Substitutions in a nanobody against a molybdopterin synthase subunit

The target was the molybdopterin synthase sulfur carrier subunit from Agaricomycetes.

Target sequence: MAALRTPSITVLYFAAASTATGLTTEEVELPRAQGGEGASLPLTQLAALLTSRHPNTSLGSVLEESQWAVDAEMVEDPTQVTLRGGEEVAVICPVSGG

Starting nanobody, numbered sequentially along the chain: QVKLEESGGGLVQAGGSLRLSCAASERPSSDFAMAWFRQAPGAEREFVAVIRWSRDRTYYADSVKGRFTISRDNAKVTVYLQMNNLKREDTAVYFCAVSLDTILLRRREFYDYWGQGTQVTVSS

Folding the sequences together gives this model.
């Protein structure tokens, strides 16, 4: 019998985001929508979800200044994107001296 | 410096298949991606397919999904493009490319190394 699996995404961390989390990647399960059939997550809610997974870090402030790429494409308007599982989401931090 | 050598191009009838190969002269870095782009005469170089080396994750242009498959041989630092059900619209010079940034992999300006290209011609 195949196990039921909660949809998930792969988050890629670079630069300051990687420093804040101590990770280069993270598998993140999507929350189930109340009354809905699948789990999904508006991209606009991802920052809060990731921040809650990494309390007491600078990740929240890093994400406030960052953009997203989904499946290797820059997201111009996050309000137009809903994650449904299987996506690769990269945190694109502003370039700073290193 | 990474050098890329493509092979496998040629003339094929519509509906046919070809397999392209691209060997890198050395492993570019600990994490990188290898891709195929193509350019028809008078057109811009366009994205075809990419494989992220460390995670074996692939992306395809919509025009080739279901017909083309990108794969790799890690030991040979070689990427392949299996092209099936070829159409006249697939006629182009196919270029191998490497990206060291590995974030925005569908856009040609984020690629650091390029091969010389191999011609694929699909006859009707």
């Amino acid at each position: 019998m195949a196990a039921l699996r909660t949809p998930s995404i792969t988050v890629l961390y670079f630069a300051a985001a990687s420093t804040a989390t101590g990770l280069t990647t993270e598998e993140v399960e999507l929350p189930r929508a109340q009354g809905g059939e699948g789990a999904s997550l508006p991209l606009t809610q991802l920052a809060a979800l990731l921040t809650s997974r990494h309390p007491n870090t600078s990740l929240g402030s890093v994400l406030e200044e960052s953009q997203w790429a989904v499946d290797a494409e820059m997201v111009e308007d996050p309000t137009q994107v809903t994650l449904r599982g299987g996506e690769e989401v990269a945190v694109i931090c502003p370039v700073s001296g290193g | 410096q990474v050098k890329l050598e493509e092979s496998g191009g040629g003339l094929v009838q519509a509906g046919g298949s070809l397999r392209l190969s691209c060997a890198a002269s050395e492993r570019p870095s600990s994490d990188f991606a290898m891709a195929w782009f193509r350019q028809a005469p008078g057109a811009e170089r366009e994205f075809v397919a990419v494989i992220r080396w460390s995670r074996d994750r692939t992306y395809y242009a919509d025009s080739v999904k279901g017909r083309f498959t990108i794969s790799r041989d890690n030991a040979k630092v070689t990427v392949y493009l299996q092209m099936n059900n070829l159409k006249r619209e697939d006629t182009a010079v196919y270029f191998c490319a490497v990206s060291l940034d590995t974030i925005l992999l569908r856009r040609r300006e984020f690629y650091d190394y390029w091969g010389q290209g191999t011609q694929v011609t699909v006859s009707s």

Nothing was measured at the bench, so every structure and every change in binding described here is a computed prediction.

The first mutant carried Y59->L/L104->V, and the modelled interface improved. In the binder's CDR2 loop, Y59 had rested against target D71 and A72 and hydrogen-bonded to target E88. Leucine touched the same residues without the hydrogen bond. In CDR3, L104 had reached target E73, M74 and I92, whereas the shorter valine kept only M74. Elsewhere, binder R52 gained contact with target L12, and binder R55 met target F14 and bonded to the Y13 backbone, while binder R57 lost its salt bridge to target D71 and its hydrogen bond to the G86 backbone. Smaller side chains may have let the loops settle differently, but neither substitution could be credited alone. Both entered the running best.

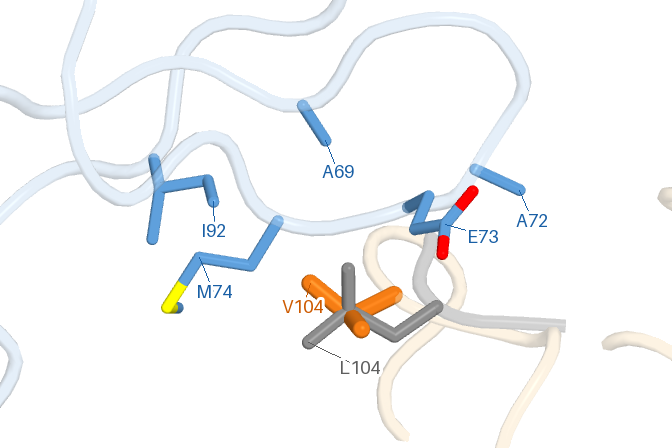
Binder L104->V is shown with the old side chain in gray, the new one in orange, and target residues including E73, M74 and I92 in blue. Throughout, dashed lines are the polar contacts of just the one model drawn; the discussion ignores those that don't recur across predictions.

With V104->I/L105->Y, predicted affinity fell sharply. Binder V104 had touched target M74, and the backbone of binder L105 had hydrogen-bonded to that of target A72. The mutant could not be placed reliably on the target. A bulky tyrosine might have disturbed the backbone pairing, although the isoleucine could also have contributed. Neither was kept.

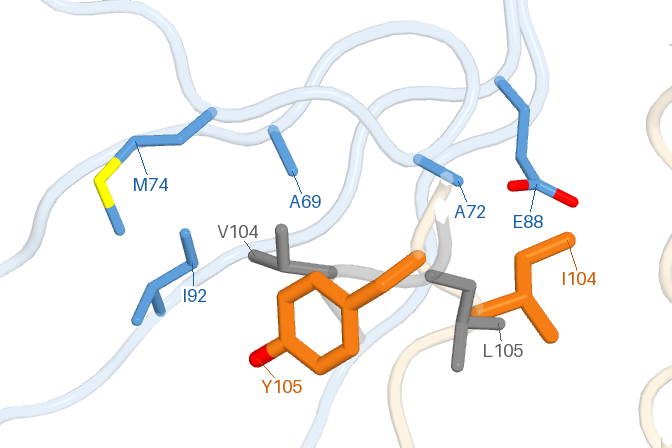
Binder V104->I/L105->Y is laid onto the earlier design's pose, near target A72, M74 and I92.

L59->R came next, and the modelled interface deteriorated. Leucine had lain against target D71, A72 and E88. Arginine formed a salt bridge with D71, bonded to the target G86 backbone and still touched E88, while binder R106 gained a backbone hydrogen bond with target A72. These attractive contacts did not explain the result, though the long side chain may have fitted less well, having lost its own contact with A72. Leucine stayed.

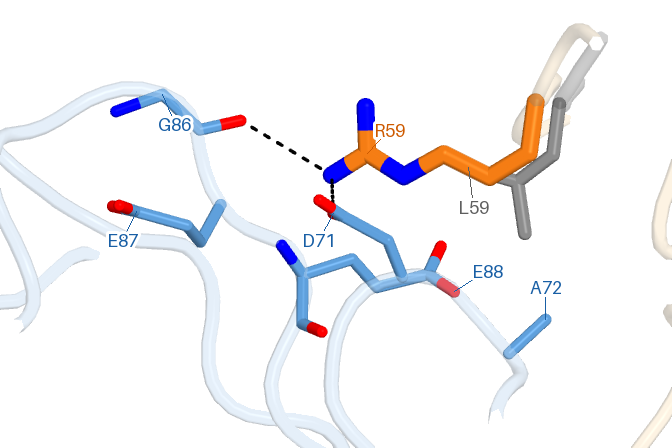
Binder L59->R appears beside target D71, A72, G86 and E88.

At the same position, L59->H made predicted affinity rise. Histidine preserved the contacts with target D71, A72 and E88 and restored a hydrogen bond to E88, like the one the original tyrosine had made. A compact polar ring plausibly suited this acidic patch because it could pack and donate a hydrogen bond at once. Farther along, target E73 gained contact with binder V104 and a salt bridge with binder R107. The running best now held H59 and V104.

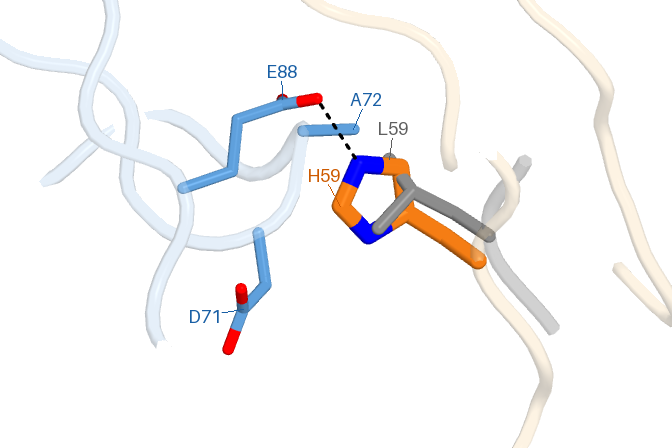
Binder L59->H is drawn with target D71, A72 and E88.

The pair T102->S/L105->I caused the modelled interface to deteriorate severely. Binder T102 had only grazed target F14, while L105 had supplied the backbone bond to target A72. No dependable binding arrangement emerged for the mutant. Isoleucine branches closer to the main chain than leucine and may have strained that pairing, but the serine could also have altered the loop. Both were discarded.

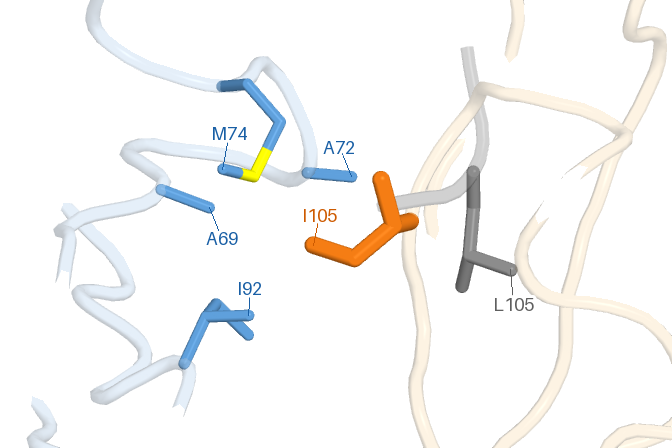
Binder L105->I is shown near target A69, A72, M74 and I92.

For D31->E/I103->P, predicted affinity rose. In CDR1, D31 had brushed target F14, and glutamate made no lasting contact. In CDR3, proline sat against the hydrophobic target residues F14 and I92, as isoleucine had. Binder R57 regained its hydrogen bond to the target G86 backbone, and binder R55 lost its bond to target Y13. Proline restricts the main chain and may have held CDR3 in a suitable shape, though this mutant did not separate its effect from that of E31. Both joined H59 and V104 in the running best.

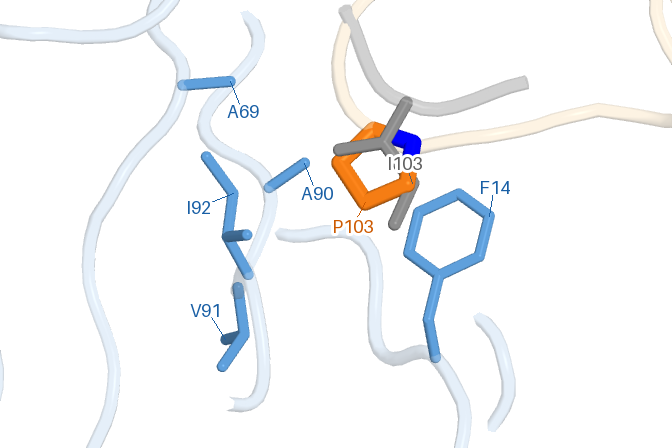
Binder I103->P is shown among target F14, A90, V91 and I92.

When L105->N/R106->H was tried, predicted affinity fell steeply. Both original residues had made backbone hydrogen bonds with target A72, and R106 had also bonded to the target D71 backbone and leaned on A72 and E73. The mutant had no trustworthy placement from which to read new contacts. Losing a hydrophobic side chain and a positive charge together probably unsettled this stretch beside the acidic target surface. The running best stood.

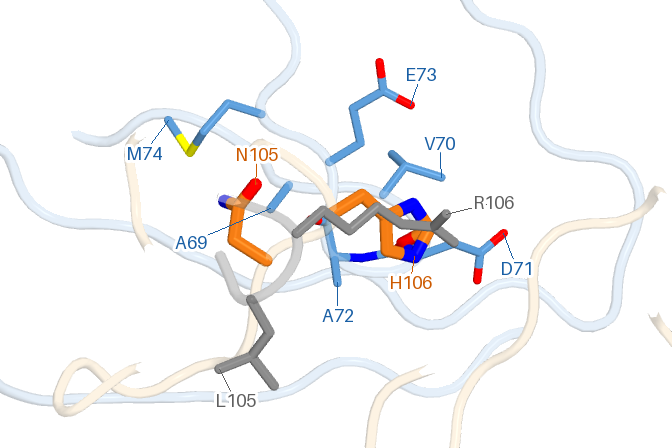
Binder L105->N/R106->H appears alongside target D71, A72 and E73.

With the single substitution D101->M, the modelled interface deteriorated. Aspartate had rested against target F14, and methionine scarcely reached it. A hydrophobic residue might seem the natural partner for phenylalanine, but the short, charged side chain may have helped position this part of CDR3. D101 was retained.

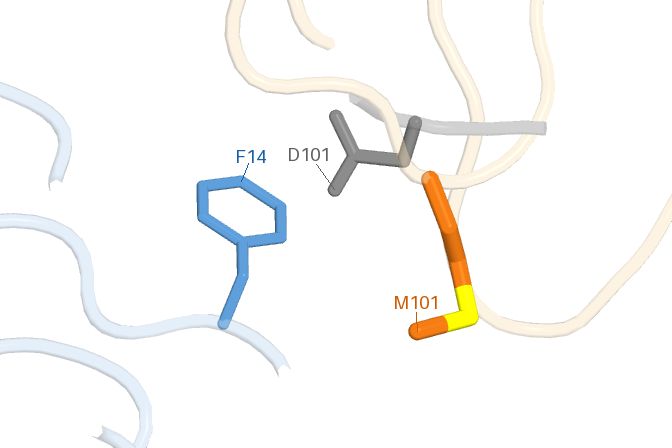
Binder D101->M is drawn next to target F14.

V104->Q/R107->S left predicted affinity essentially unchanged. Glutamine touched target M74 and I92, as valine did in the running best, while serine gave up the salt bridges from R107 to target E73 and E76. Binder R55 gained hydrogen bonds to target T25 and the Y13 backbone, whereas binder R57 and R106 lost their bonds to the backbones of target G86 and A72, respectively. The gains may have offset the losses, or the R107 salt bridges may have contributed little. The mutant was not carried forward.

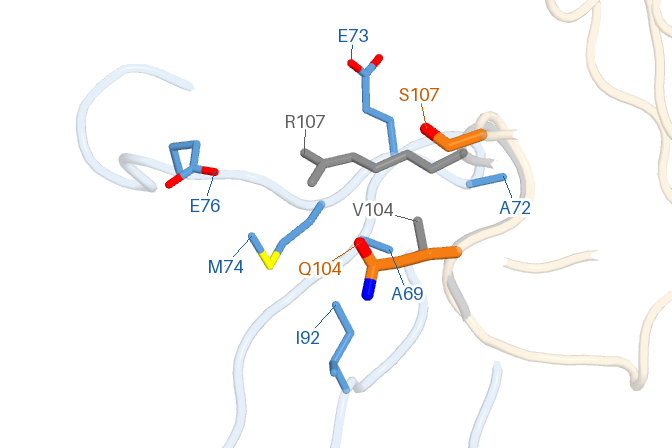
Binder V104->Q/R107->S is shown with target E73, M74, E76 and I92.

Back in CDR2, R52->N brought a large fall in predicted affinity. Arginine had lain against target L12 and E88 and formed a salt bridge with E88. Asparagine, shorter and neutral, held no steady contact, and the salt bridge between binder R107 and target E73 also disappeared. The position seemed to need arginine's reach, its charge or both, and R52 remained.

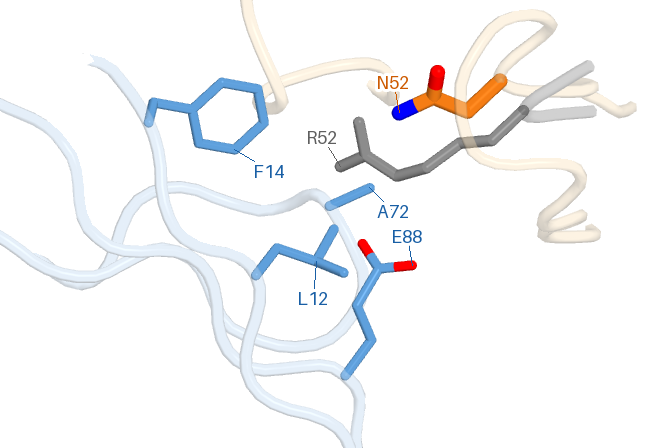
Binder R52->N is seen near target L12, F14 and E88.

The next mutant was D101->F/T102->G, and its modelled interface deteriorated. Phenylalanine lost the contact that aspartate had made with target F14 and only skimmed target I92. Glycine, like the threonine before it, hardly touched F14. Once again a larger hydrophobic residue at binder position 101 found no better packing, although added flexibility from glycine might have shared the blame. The pair was dropped.

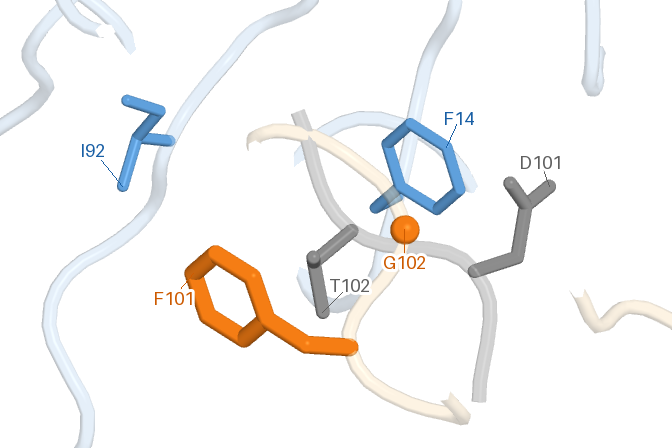
Binder D101->F/T102->G is shown near target F14 and I92, with the old binder laid onto the new pose.

After P103->I/V104->T, predicted affinity fell. The restored isoleucine still met target F14 and I92, but threonine kept only target M74 and lost valine's contact with I92. Binder R55 recovered its bond to target Y13, and binder R57 touched target L12 but released the G86 backbone. Binder R106 lost its backbone bond with target A72, and binder R107 its salt bridge with target E73. The pattern was consistent with proline organizing the loop, though the more polar threonine could have mattered too. Neither substitution was adopted.

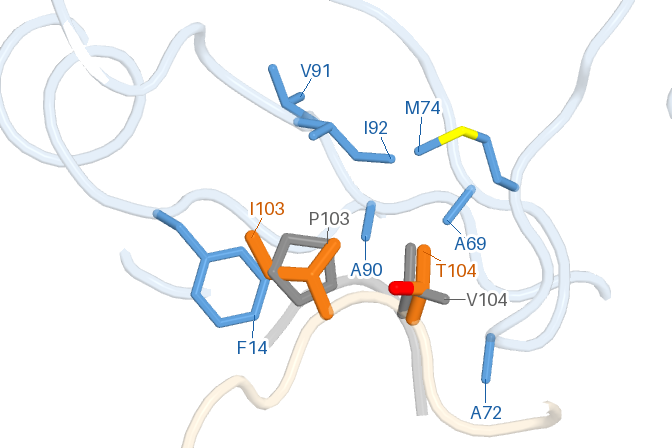
Binder P103->I/V104->T appears with target F14, A72, M74 and I92.

R52->E reversed a charge, and the modelled interface deteriorated greatly. Where arginine had paired with target E88 and touched target L12, glutamate put a negative charge close to E88. Binder R55 formed its own salt bridge with E88, evidently without making up the loss. Together with the asparagine mutant, this suggested that the positive partner for E88 was best supplied from position 52, where arginine stayed.

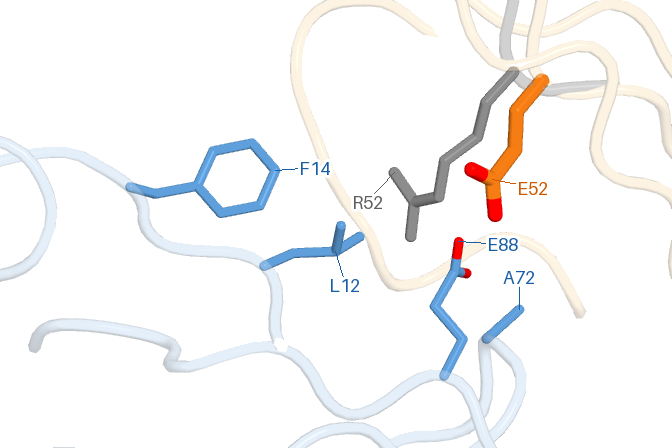
Binder R52->E is drawn beside target L12, A72 and E88.

With L105->K alone, predicted affinity dropped far below that of the running best. Leucine had paired its backbone with target A72, whereas the lysine mutant found no convincing position on the target. Lysine has the same backbone groups, so the side chain evidently mattered, perhaps because leucine supported the loop shape that presented them. The substitution was rejected.

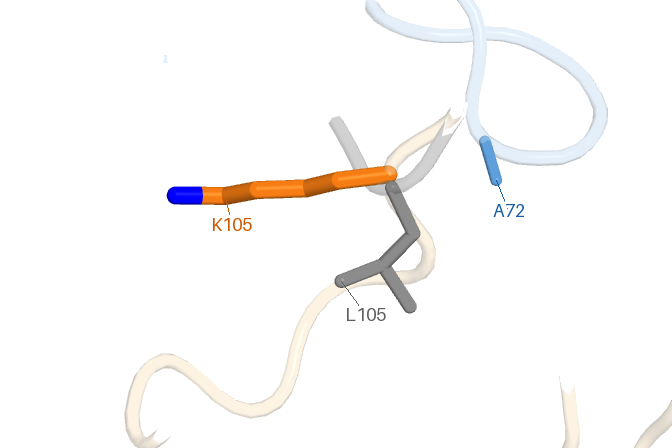
Binder L105->K is laid onto the earlier design's pose beside target A72.

P103->L followed, and the modelled interface deteriorated sharply. Leucine contacted target F14 and I92 just as proline had, so the contacts offered no explanation. Loss of the ring's backbone restraint, or a poorer fit for the larger side chain, was a possible cause. Proline was kept.

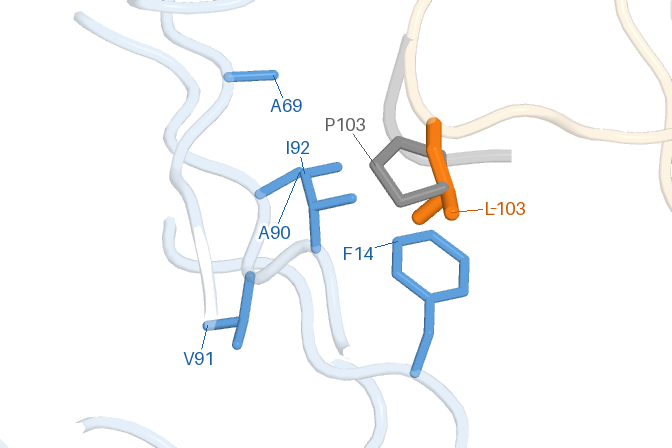
Binder P103->L is shown with target F14, A69, A90 and I92.

Another substitution there, P103->V, made predicted affinity fall, though less than leucine had. Valine also touched target F14 and I92. Binder R55 regained its bond to target Y13, while binder R57 met target L12 and lost its bond to G86. Since neither valine nor leucine matched proline, hydrophobic contact alone seemed insufficient at this position. The running best was unchanged.

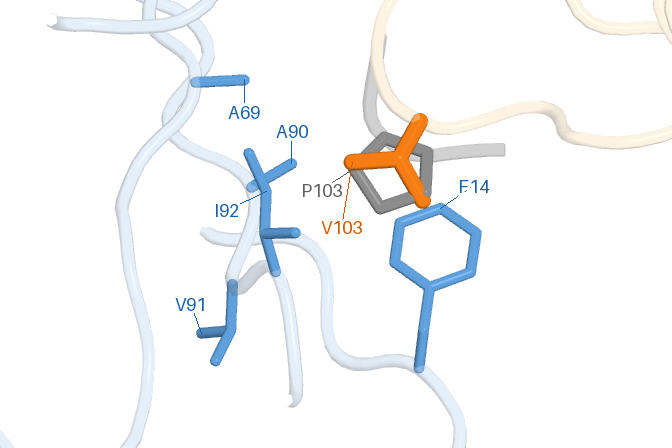
Binder P103->V is seen among target F14, A90, V91 and I92.

With R55->F/D101->E, the modelled interface neither improved nor deteriorated appreciably. Arginine had touched target L12, and phenylalanine extended that contact to target T24 and T25. Glutamate only grazed target F14, where aspartate had packed, and binder R57 lost its hydrogen bond to target G86. Broader packing in one place may have balanced losses elsewhere, or both substitutions may have been nearly neutral. They were not taken up.

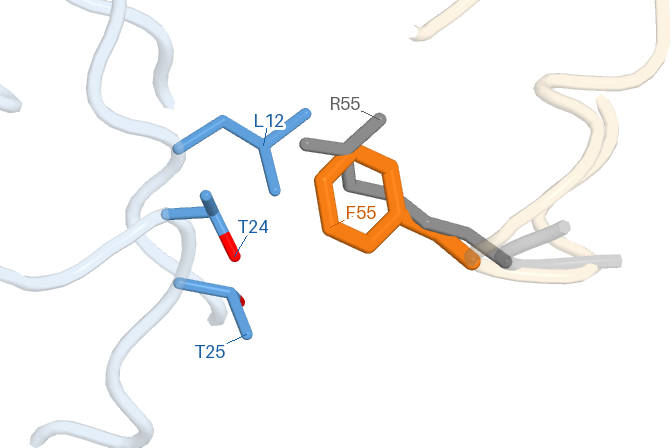
Binder R55->F is drawn with target L12, T24 and T25.

The best design overall therefore carried D31->E/Y59->H/I103->P/L104->V, and its predicted affinity had risen far above that of the starting nanobody, with a confidently modelled interface.

Final sequence: QVKLEESGGGLVQAGGSLRLSCAASERPSSEFAMAWFRQAPGAEREFVAVIRWSRDRTHYADSVKGRFTISRDNAKVTVYLQMNNLKREDTAVYFCAVSLDTPVLRRREFYDYWGQGTQVTVSS

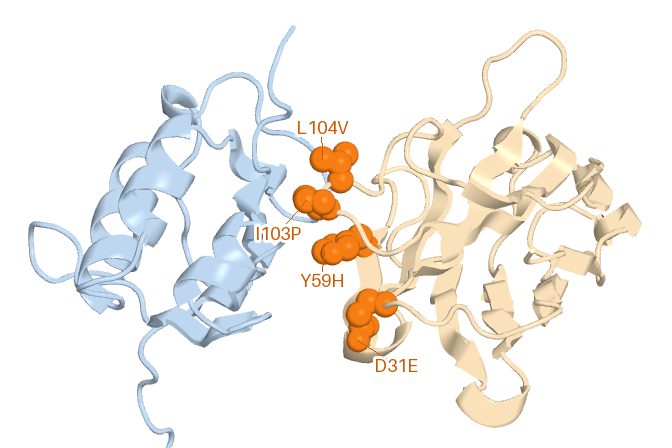
The whole final complex is shown with the target in pale blue, the binder in pale orange, and the side chains that differ from the start as orange spheres.

Against this target, the predictions favored a binder that met the acidic patch around target D71 and E88 with well-placed positive and polar groups. Binder R52 was central, pairing with E88 while lying against target L12, and binder R57 added a salt bridge to D71. At binder position 59, a compact histidine able to pack and hydrogen-bond was preferred to leucine, and arginine fared worse than either, so extra positive charge did not help everywhere.

In CDR3, the predictions favored proline at 103 against target F14 and I92, with valine at 104 beside target M74 and I92. They also favored keeping binder L105 and R106, whose backbones paired with target A72. Binder positions 55, 104 and 107 appeared more tolerant, though only on the evidence of paired substitutions, and binder E31 had no demonstrated role of its own. The changes to avoid were a short neutral or acidic residue at 52, large hydrophobic residues at 101, aliphatic replacements for P103, and substitutions at L105, where every mutant tried lost a reliable modelled fit.